The target is a bacterial DUF4817 domain-containing protein.

Target sequence: MAENIDDISINYEDDEGRLLVKELKKEVLTRGSWTTIMFLYQEMDKKTGDYGPPKATIRRYKKQGGYFRPQSKFNISNAKQALKIAEVLSDWFSEEK

Starting minibinder: SSSSSDWDDGGLTIEEQKELIKKAVDILIPLVKKMLSNPKKKPQMPGFKDIFQQLASALKAMLAGLGTDDDLSKEISADLDELDALIDAS

The predicted pose of the binder on its target:
């Protein structure tokens, strides 16, 4: 759907306009025709309307026909990628530098 | 001379790849320890566990693929066992 990496988001609204998945932070891990992005997000509890605890996910996209298309699987595939993910987690969840 | 052929990481040697894994584990262990010891600033670990578990599992799989007979690999394996225990405790 997105033509640009900057437009890629995991924000999701239902048919009633409720933001069920709320993106908090975004970190691009790799750029190119295969783009990997780490997101910090929250999910709304439909019963209470409150957001649950923050969660992290890693999503992979393939640029095809001018658009970044989400892929169904992501595997951490090499040590450089694993180290970068650890660094991002440390940055996001450390109390301070 | 490279004997490692299947990791797409820019031609790093087996030993270099193990060093990167060790660096990742060295970042993660104190991070999880700090979150467990400081409840005021602790992120919600139940919502966080999935990414830590996936990362720890990937690091274990990578190490196994590189070979585990040397002293560095034994050290990393012990650290990964500690990391798993810390993640479970969170």
């Amino acid at each position: 759907m997105a033509e640009n990496i900057d437009d890629i988001s995991i924000n999701y609204e239902d048919d009633e306009g409720r933001l069920l998945v709320k993106e908090l932070k975004k970190e691009v891990l790799t750029r190119g025709s295969w783009t990997t992005i780490m997101f910090l997000y929250q999910e709304m509890d439909k019963k209470t309307g409150d957001y649950g605890p923050p969660k992290a996910t890693i999503r992979r996209y393939k640029k095809q026909g001018g658009y970044f298309r989400p892929q169904s699987k992501f595997n951490i595939s090499n040590a450089k990628q694993a180290l970068k993910i650890a660094e991002v987690l440390s940055d996001w969840f450390s109390e301070e530098k | 001379s490279s004997s490692s052929s299947d990791w797409d990481d820019g031609g790093l040697t087996i030993e270099e790849q193990k060093e990167l894994i060790k660096k990742a584990v060295d970042i993660l262990i104190p991070l999880v320890k700090k979150m467990l010891s400081n409840p005021k600033k602790k992120p919600q670990m139940p919502g966080f566990k999935d990414i830590f578990q996936q990362l720890a599992s990937a690091l274990k799989a990578m190490l196994a693929g590189l070979g585990t007979d040397d002293d560095l690999s034994k050290e990393i394996s012990a650290d990964l066992d500690e990391l798993d225990a810390l993640i479970d405790a969170s």

Every structure here is a computed model of binder and target, and every binding outcome is a prediction drawn from those models.

## Round 1: F48Y and L55N

In the binder's second helix, Phe48 rests against target Phe93, while Leu55 nestles among target Ile76, Ala82, Ile85 and Ala86. Swapping both gives a predicted loss, so the starting design remains the parent, the best design so far. The variant cannot be placed reliably, perhaps because both swaps bring polar groups into greasy surroundings.

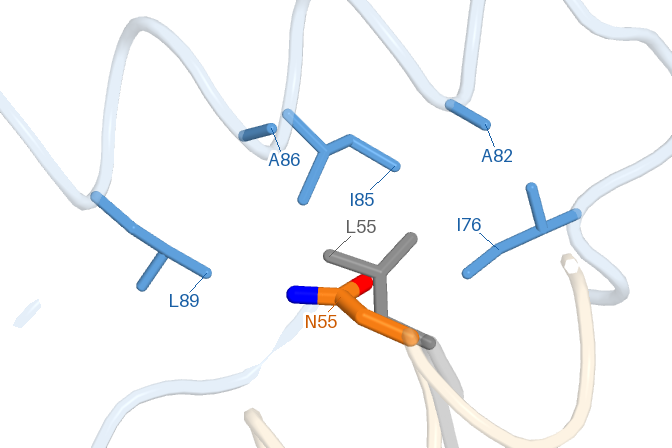
L55N overlaid on the parent's pose near target Ile76, Ala82 and Ile85, with the old side chain gray, the new one orange and target residues blue. The close-ups each come from a single predicted structure, whose polar contacts are dashed; the text goes by what most predictions agree on, which may be fewer bonds.

## Round 2: D9N and Q44Y

Binder loop residue Asp9 hydrogen-bonds through its backbone to target Lys80; Gln44, in helix 2, has no regular partner. The pair is predicted to boost binding and enters the parent. Asn9 only grazes target Asn78, but Tyr44 lies against target Pro53 and Pro54, and binder Lys41 and Gly47 gain contacts. Aromatic rings pack well on proline, which may contribute.

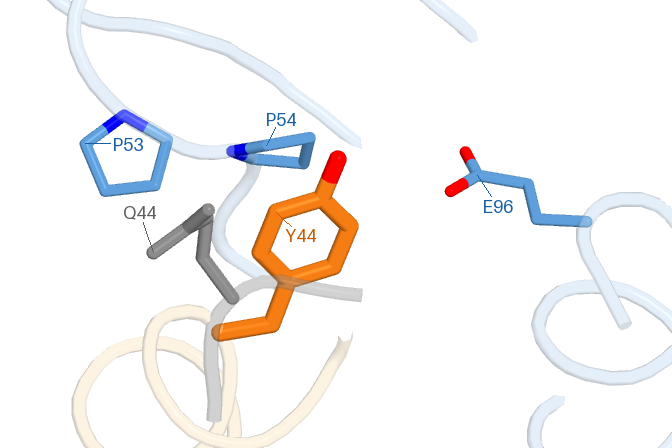
Q44Y beside target Pro53, Pro54 and Glu96.

## Round 3: K23R and L31F

In binder helix 1, Lys23 touches target Leu83, and Leu31 meets target Leu89, Ser90 and Phe93. The variant ranks far worse and is dropped. No dependable pose emerges; the larger side chains may crowd the target helix.

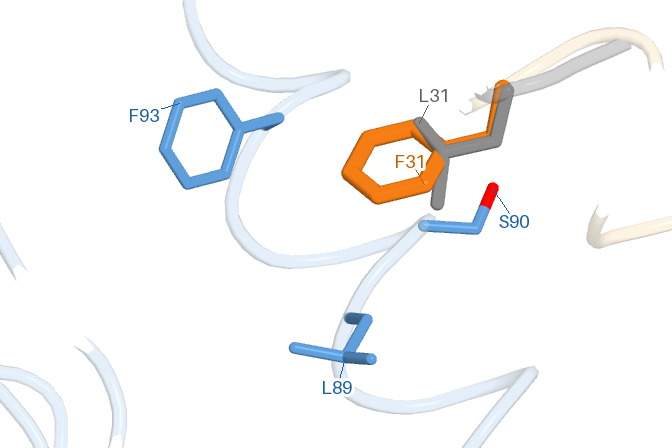
L31F with target Leu89, Ser90 and Phe93.

## Round 4: L20M and A58P

The binder's Leu20 (helix 1) contacts target Ala79 and Lys80, and its Ala58 (helix 2) contacts target Ile76. A large predicted loss leaves the parent unchanged. The binding geometry is uncertain, but proline lacks the backbone hydrogen a helix needs and could distort helix 2.

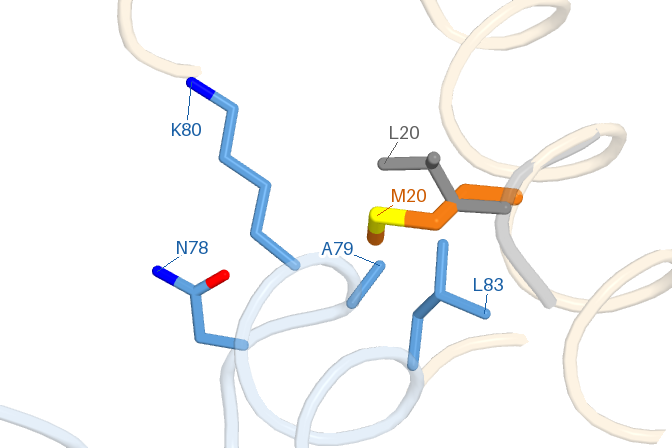
L20M on the parent's pose, near target Ala79, Lys80 and Leu83.

## Round 5: L12F and I27V

Binder loop residue Leu12 leans on target Lys80, while Ile27 in helix 1 covers target Ala86 and Glu87. These swaps are expected to reduce affinity sharply and are discarded. Without a trustworthy model, one can only suspect that phenylalanine is too bulky or valine too short.

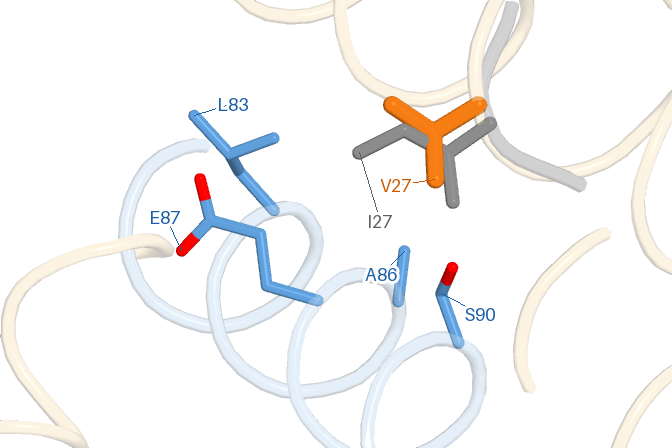
I27V on the parent's pose, near target Ala86 and Glu87.

## Round 6: N9D and K41L

In the binder's loops, Asn9 brushes target Asn78, and Lys41 lies along target Phe93, Glu96 and Lys97. The pair is predicted to be very damaging, so the parent stands. The variant has no reliable placement. Losing a positive charge near target Glu96 may matter, though neither swap is tested alone.

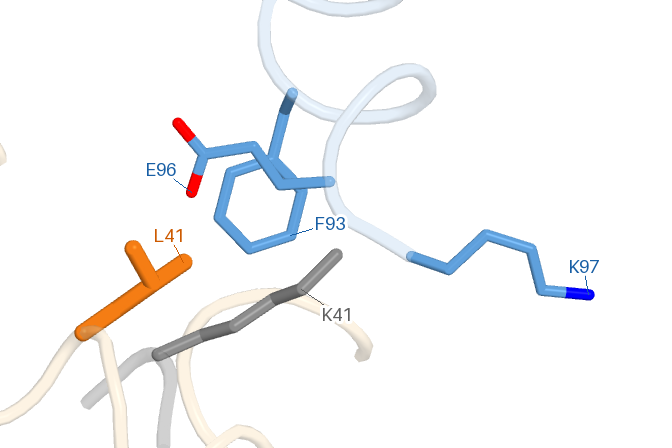
K41L on the parent's pose, near target Phe93, Glu96 and Lys97.

## Round 7: F48L and A64K

Both swaps fall in binder helix 2, where Phe48 now touches target Leu40, Ala56 and Leu89, and Ala64 makes no lasting contact. The result is a predicted gain, and both are kept. Leu48 meets target Ala56 and Phe93, while Lys64 stays free. Binder Lys41 gains a hydrogen bond to the backbone of target Glu95, although Gly47 loses its bond to target Ala56. The smaller, still nonpolar leucine may fit this patch more easily.

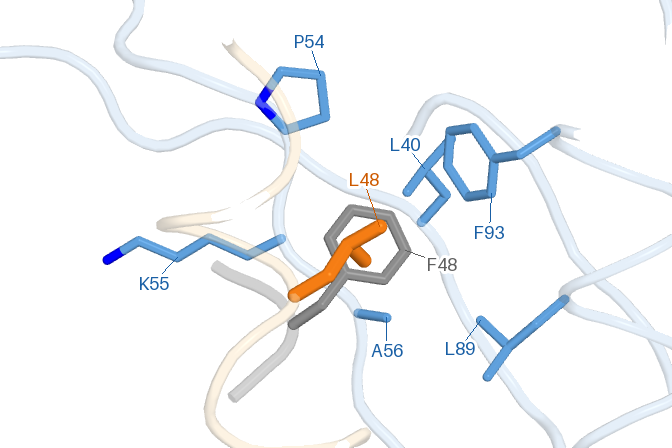
F48L among target Leu40, Ala56, Leu89 and Phe93.

## Round 8: A24E and L59R

Binder Ala24 (helix 1) faces target Leu83, and Leu59 (helix 2) faces target Ala82. This combination ranks far worse and is rejected. It yields no convincing pose, plausibly because burying long, charged side chains against nonpolar ones is costly.

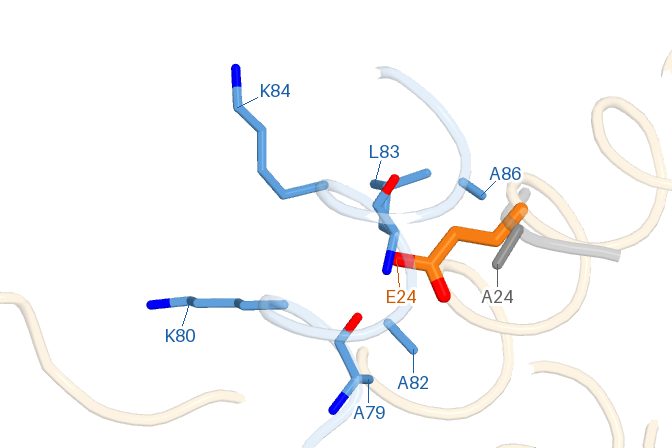
A24E on the parent's pose, near target Ala82 and Leu83.

## Round 9: S5D and K23D

Ser5, near the binder's N terminus, has no consistent contact; Lys23 lies against target Leu83. The swaps are predicted to diminish binding greatly, and neither is retained. The pose is again uncertain. Both arginine and aspartate at position 23 accompany losses, hinting that lysine's slender hydrocarbon stem matters beyond its charge.

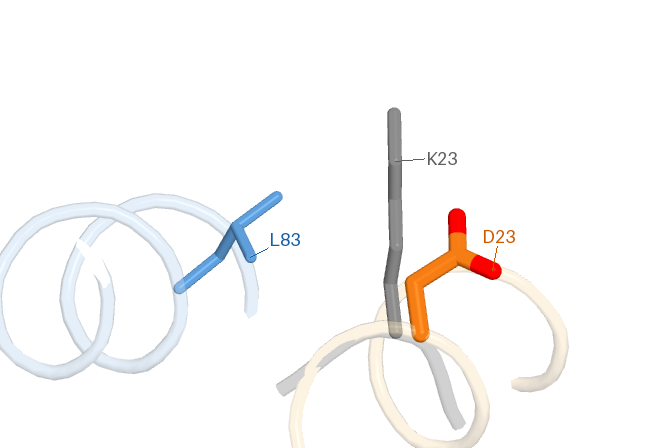
K23D on the parent's pose, beside target Leu83.

## Round 10: M35N and Y44F

Binder Met35, in helix 1, touches target Phe93, and Tyr44 touches target Pro54 and Phe93. A predicted loss keeps the parent in place. Asn35 still meets target Phe93 and hydrogen-bonds to its backbone, but Phe44 merely skims target Pro53, and binder Lys41 loses its hydrogen bond. The new bond may not repay those losses.

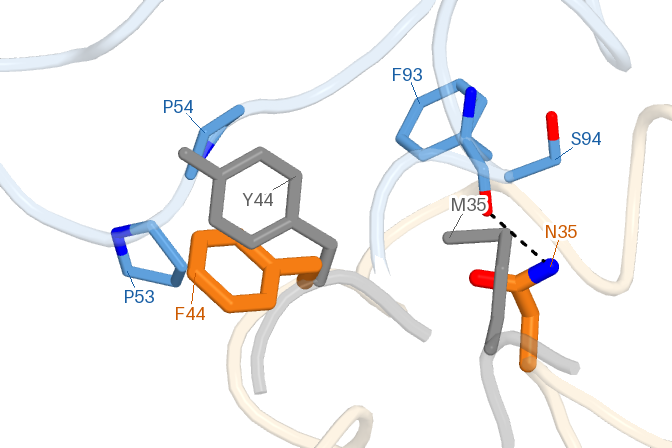
Y44F and M35N with target Pro53, Pro54 and Phe93.

## Round 11: P30G and L59M

Pro30 in binder helix 1 has no stable target partner, while Leu59 contacts target Ala82. The variant ranks worse and is set aside. Met59 keeps that contact, and binder Trp7 reaches target Lys80, so the contacts do not explain the result. Glycine might make the helix too flexible.

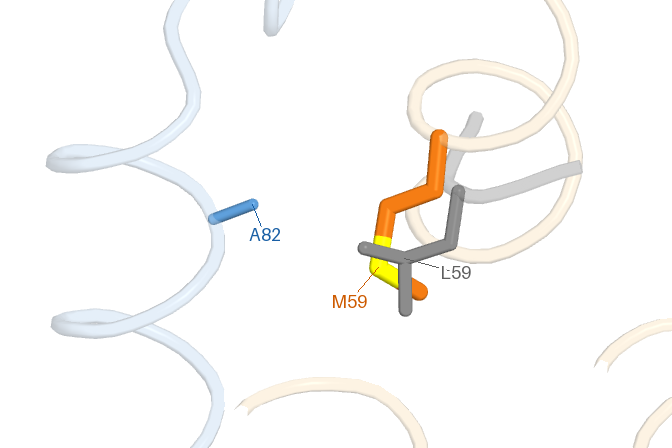
L59M beside target Ala82.

## Round 12: T13S and L36Q

Neither the binder's loop residue Thr13 nor its helix 1 residue Leu36 regularly touches the target. Together the swaps are expected to enhance affinity, and they join the parent. The new residues also stay off the interface, but binder Trp7 now meets target Phe74. Any benefit is probably indirect, perhaps through the loop's position.

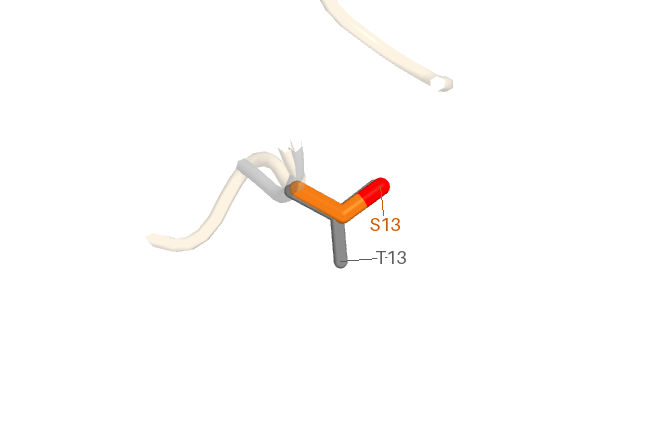
T13S, with no target residue close enough to draw.

## Round 13: D6N and I27R

Binder loop residue Asp6 grazes target Lys80, and Ile27 rests on target Ala86. The pair is predicted to diminish binding and goes no further. Asn6 loses its contact, while Arg27 forms a salt bridge with target Glu87. That charge pair may be worth less than the nonpolar packing it replaces.

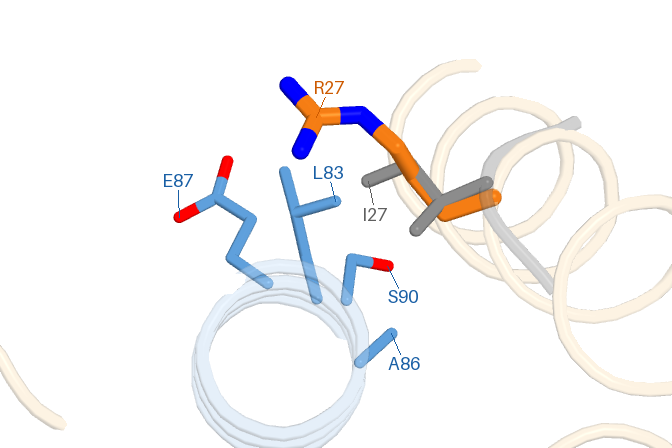
I27R near target Ala86 and Glu87.

## Round 14: A24V and G47Y

Binder Ala24 abuts target Leu83, and Gly47 in helix 2 lightly contacts target Pro54, Lys55 and Ala56. The outcome is a predicted loss, so the parent holds. Val24 adds target Ala82 and Tyr47 reaches target Pro53 and Lys55, but binder Leu20, Lys23 and Leu59 shed contacts. The extra bulk may wedge the surfaces apart.

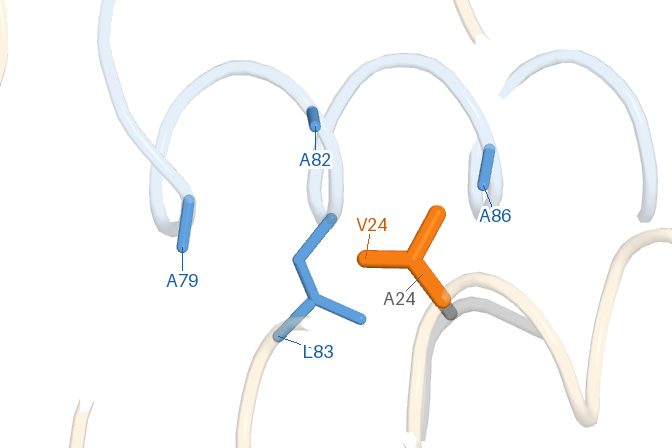
A24V among target Ala79, Ala82, Leu83 and Ala86.

## Round 15: G10A and E19A

Binder Gly10, in the loop, and Glu19, in helix 1, lack persistent target contacts. The swaps are predicted to be advantageous and are carried forward. No contact change accounts for this. Alanine might stiffen the loop or stabilize the helix.

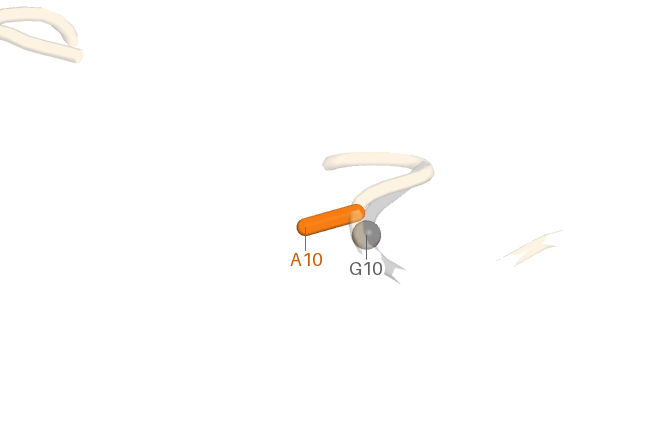
G10A, with no target residue within drawing range.

## Round 16: K41Y and L48S

Binder Lys41 now only brushes target Phe93, Glu95 and Lys97, while Leu48 presses against target Lys55 and Phe93. A large predicted loss rules out the pair. Both new residues touch target Phe93; Tyr41 hydrogen-bonds to the target backbone at Glu95, and Ser48 at Ala56. These bonds may fail to compensate for leucine's lost nonpolar bulk or lysine's lost charge.

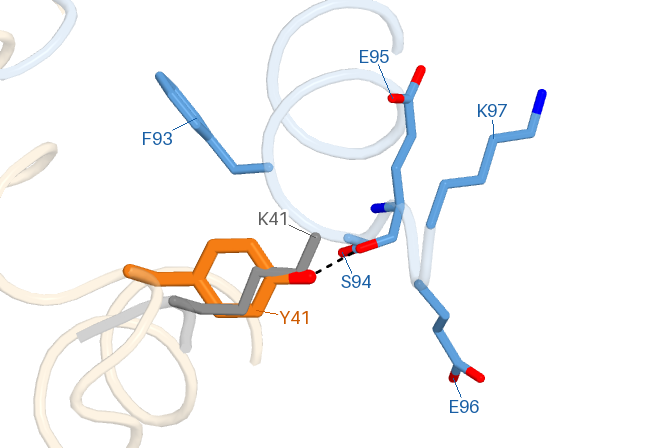
K41Y near target Phe93, Glu95 and Lys97.

## Round 17: Y44Q and G47A

Binder Tyr44 spans target Pro54 and Phe93, and Gly47 skims target Pro54 through Ala56. The variant ranks far worse and is abandoned. Gln44 keeps only target Pro54, Ala47 meets target Pro53 and Lys55, and binder Trp7 loses several contacts. Removing the ring or filling the space beside glycine could shift the whole binder.

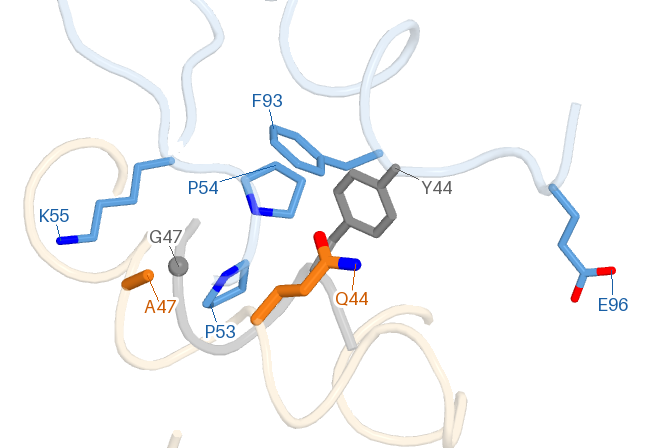
Y44Q and G47A with target Pro53, Pro54, Lys55 and Phe93.

## Round 18: G47F and Q54D

In binder helix 2, Gly47 lies close to target Pro54 through Ala56, and Gln54 grazes target Lys73 and Ile76. The swaps are expected to reduce affinity markedly, leaving the parent as it is. Phe47 contacts target Pro53 and Lys55, while Asp54 brushes only target Ile76. Every Gly47 replacement accompanies a loss, suggesting little room there, though each comes with a second swap.

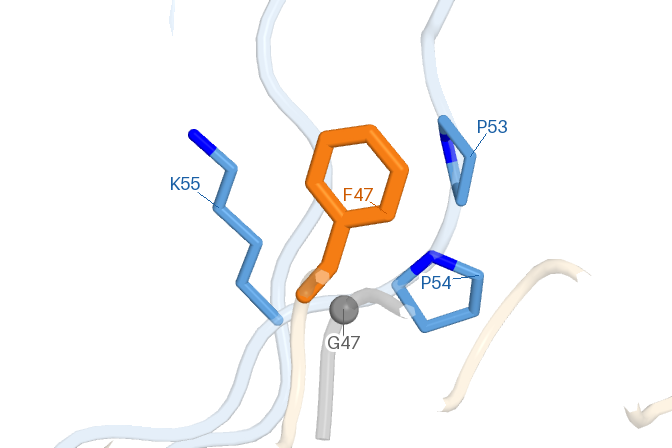
G47F beside target Pro53, Pro54 and Lys55.

## Round 19: A24L and I51V

Binder Ala24 sits against target Leu83, and Ile51 in helix 2 fits among target Ala56, Ile58 and Leu89. The pair is predicted to be severely damaging and is not adopted. No clear pose results; leucine may overfill a tight site, or valine may leave a gap.

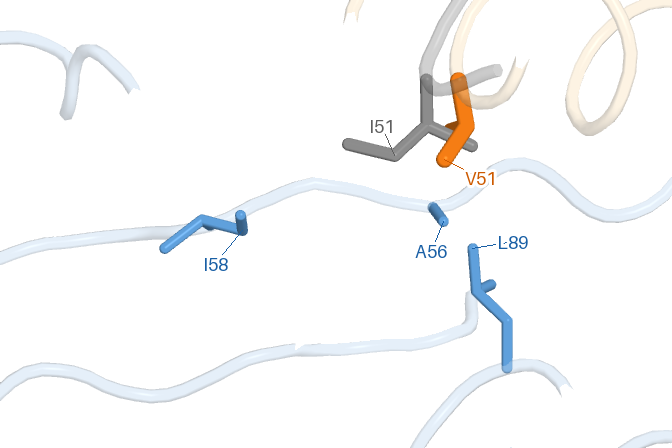
I51V on the parent's pose, near target Ala56, Ile58 and Leu89.

## The final design

The best design comes from round 15 and ranks far better than the start in predicted binding. It carries D9N, G10A, T13S, E19A, L36Q, Q44Y, F48L and A64K, and its interface is modeled with confidence.

Final sequence: SSSSSDWDNAGLSIEEQKALIKKAVDILIPLVKKMQSNPKKKPYMPGLKDIFQQLASALKAMLKGLGTDDDLSKEISADLDELDALIDAS

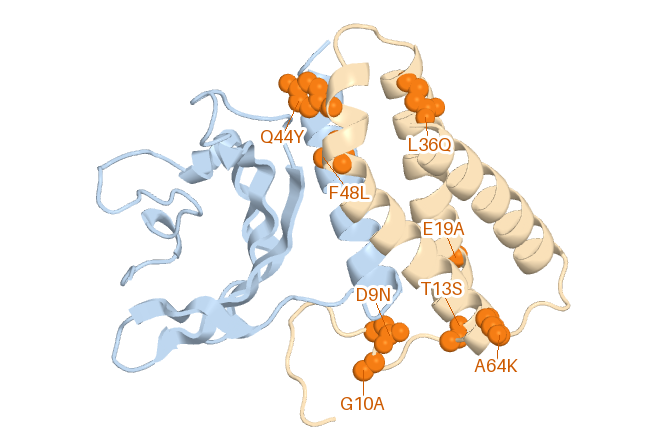
The final complex, with the target pale blue, the binder pale orange and side chains that differ from the start as orange spheres.

## What the predictions favor

The predictions favor a largely nonpolar binder face along the target helix from Ala79 to Phe93. Binder helix 1 supplies Leu20, the stem of Lys23, Ala24, Ile27, Leu28, Leu31 and Met35. Helix 2 adds Ile51, Phe52, Leu55, Ala58, Leu59 and Met62, extending coverage to target Ala56, Ile58 and Ile76. Near target Phe93, the preferred binder combination is Lys41, Tyr44 and Leu48. In the binder's N-terminal loop, the broad ring of Trp7 reaches a patch that includes target Leu29, Thr36 and Phe74.

Because the swaps come in pairs, individual preferences remain inferences. The models favor keeping binder Ala24 and Gly47 small. They disfavor polar or charged replacements on the nonpolar face, even ones that add a hydrogen bond or salt bridge, as well as proline within helix 2 and extra bulk where the surfaces already meet.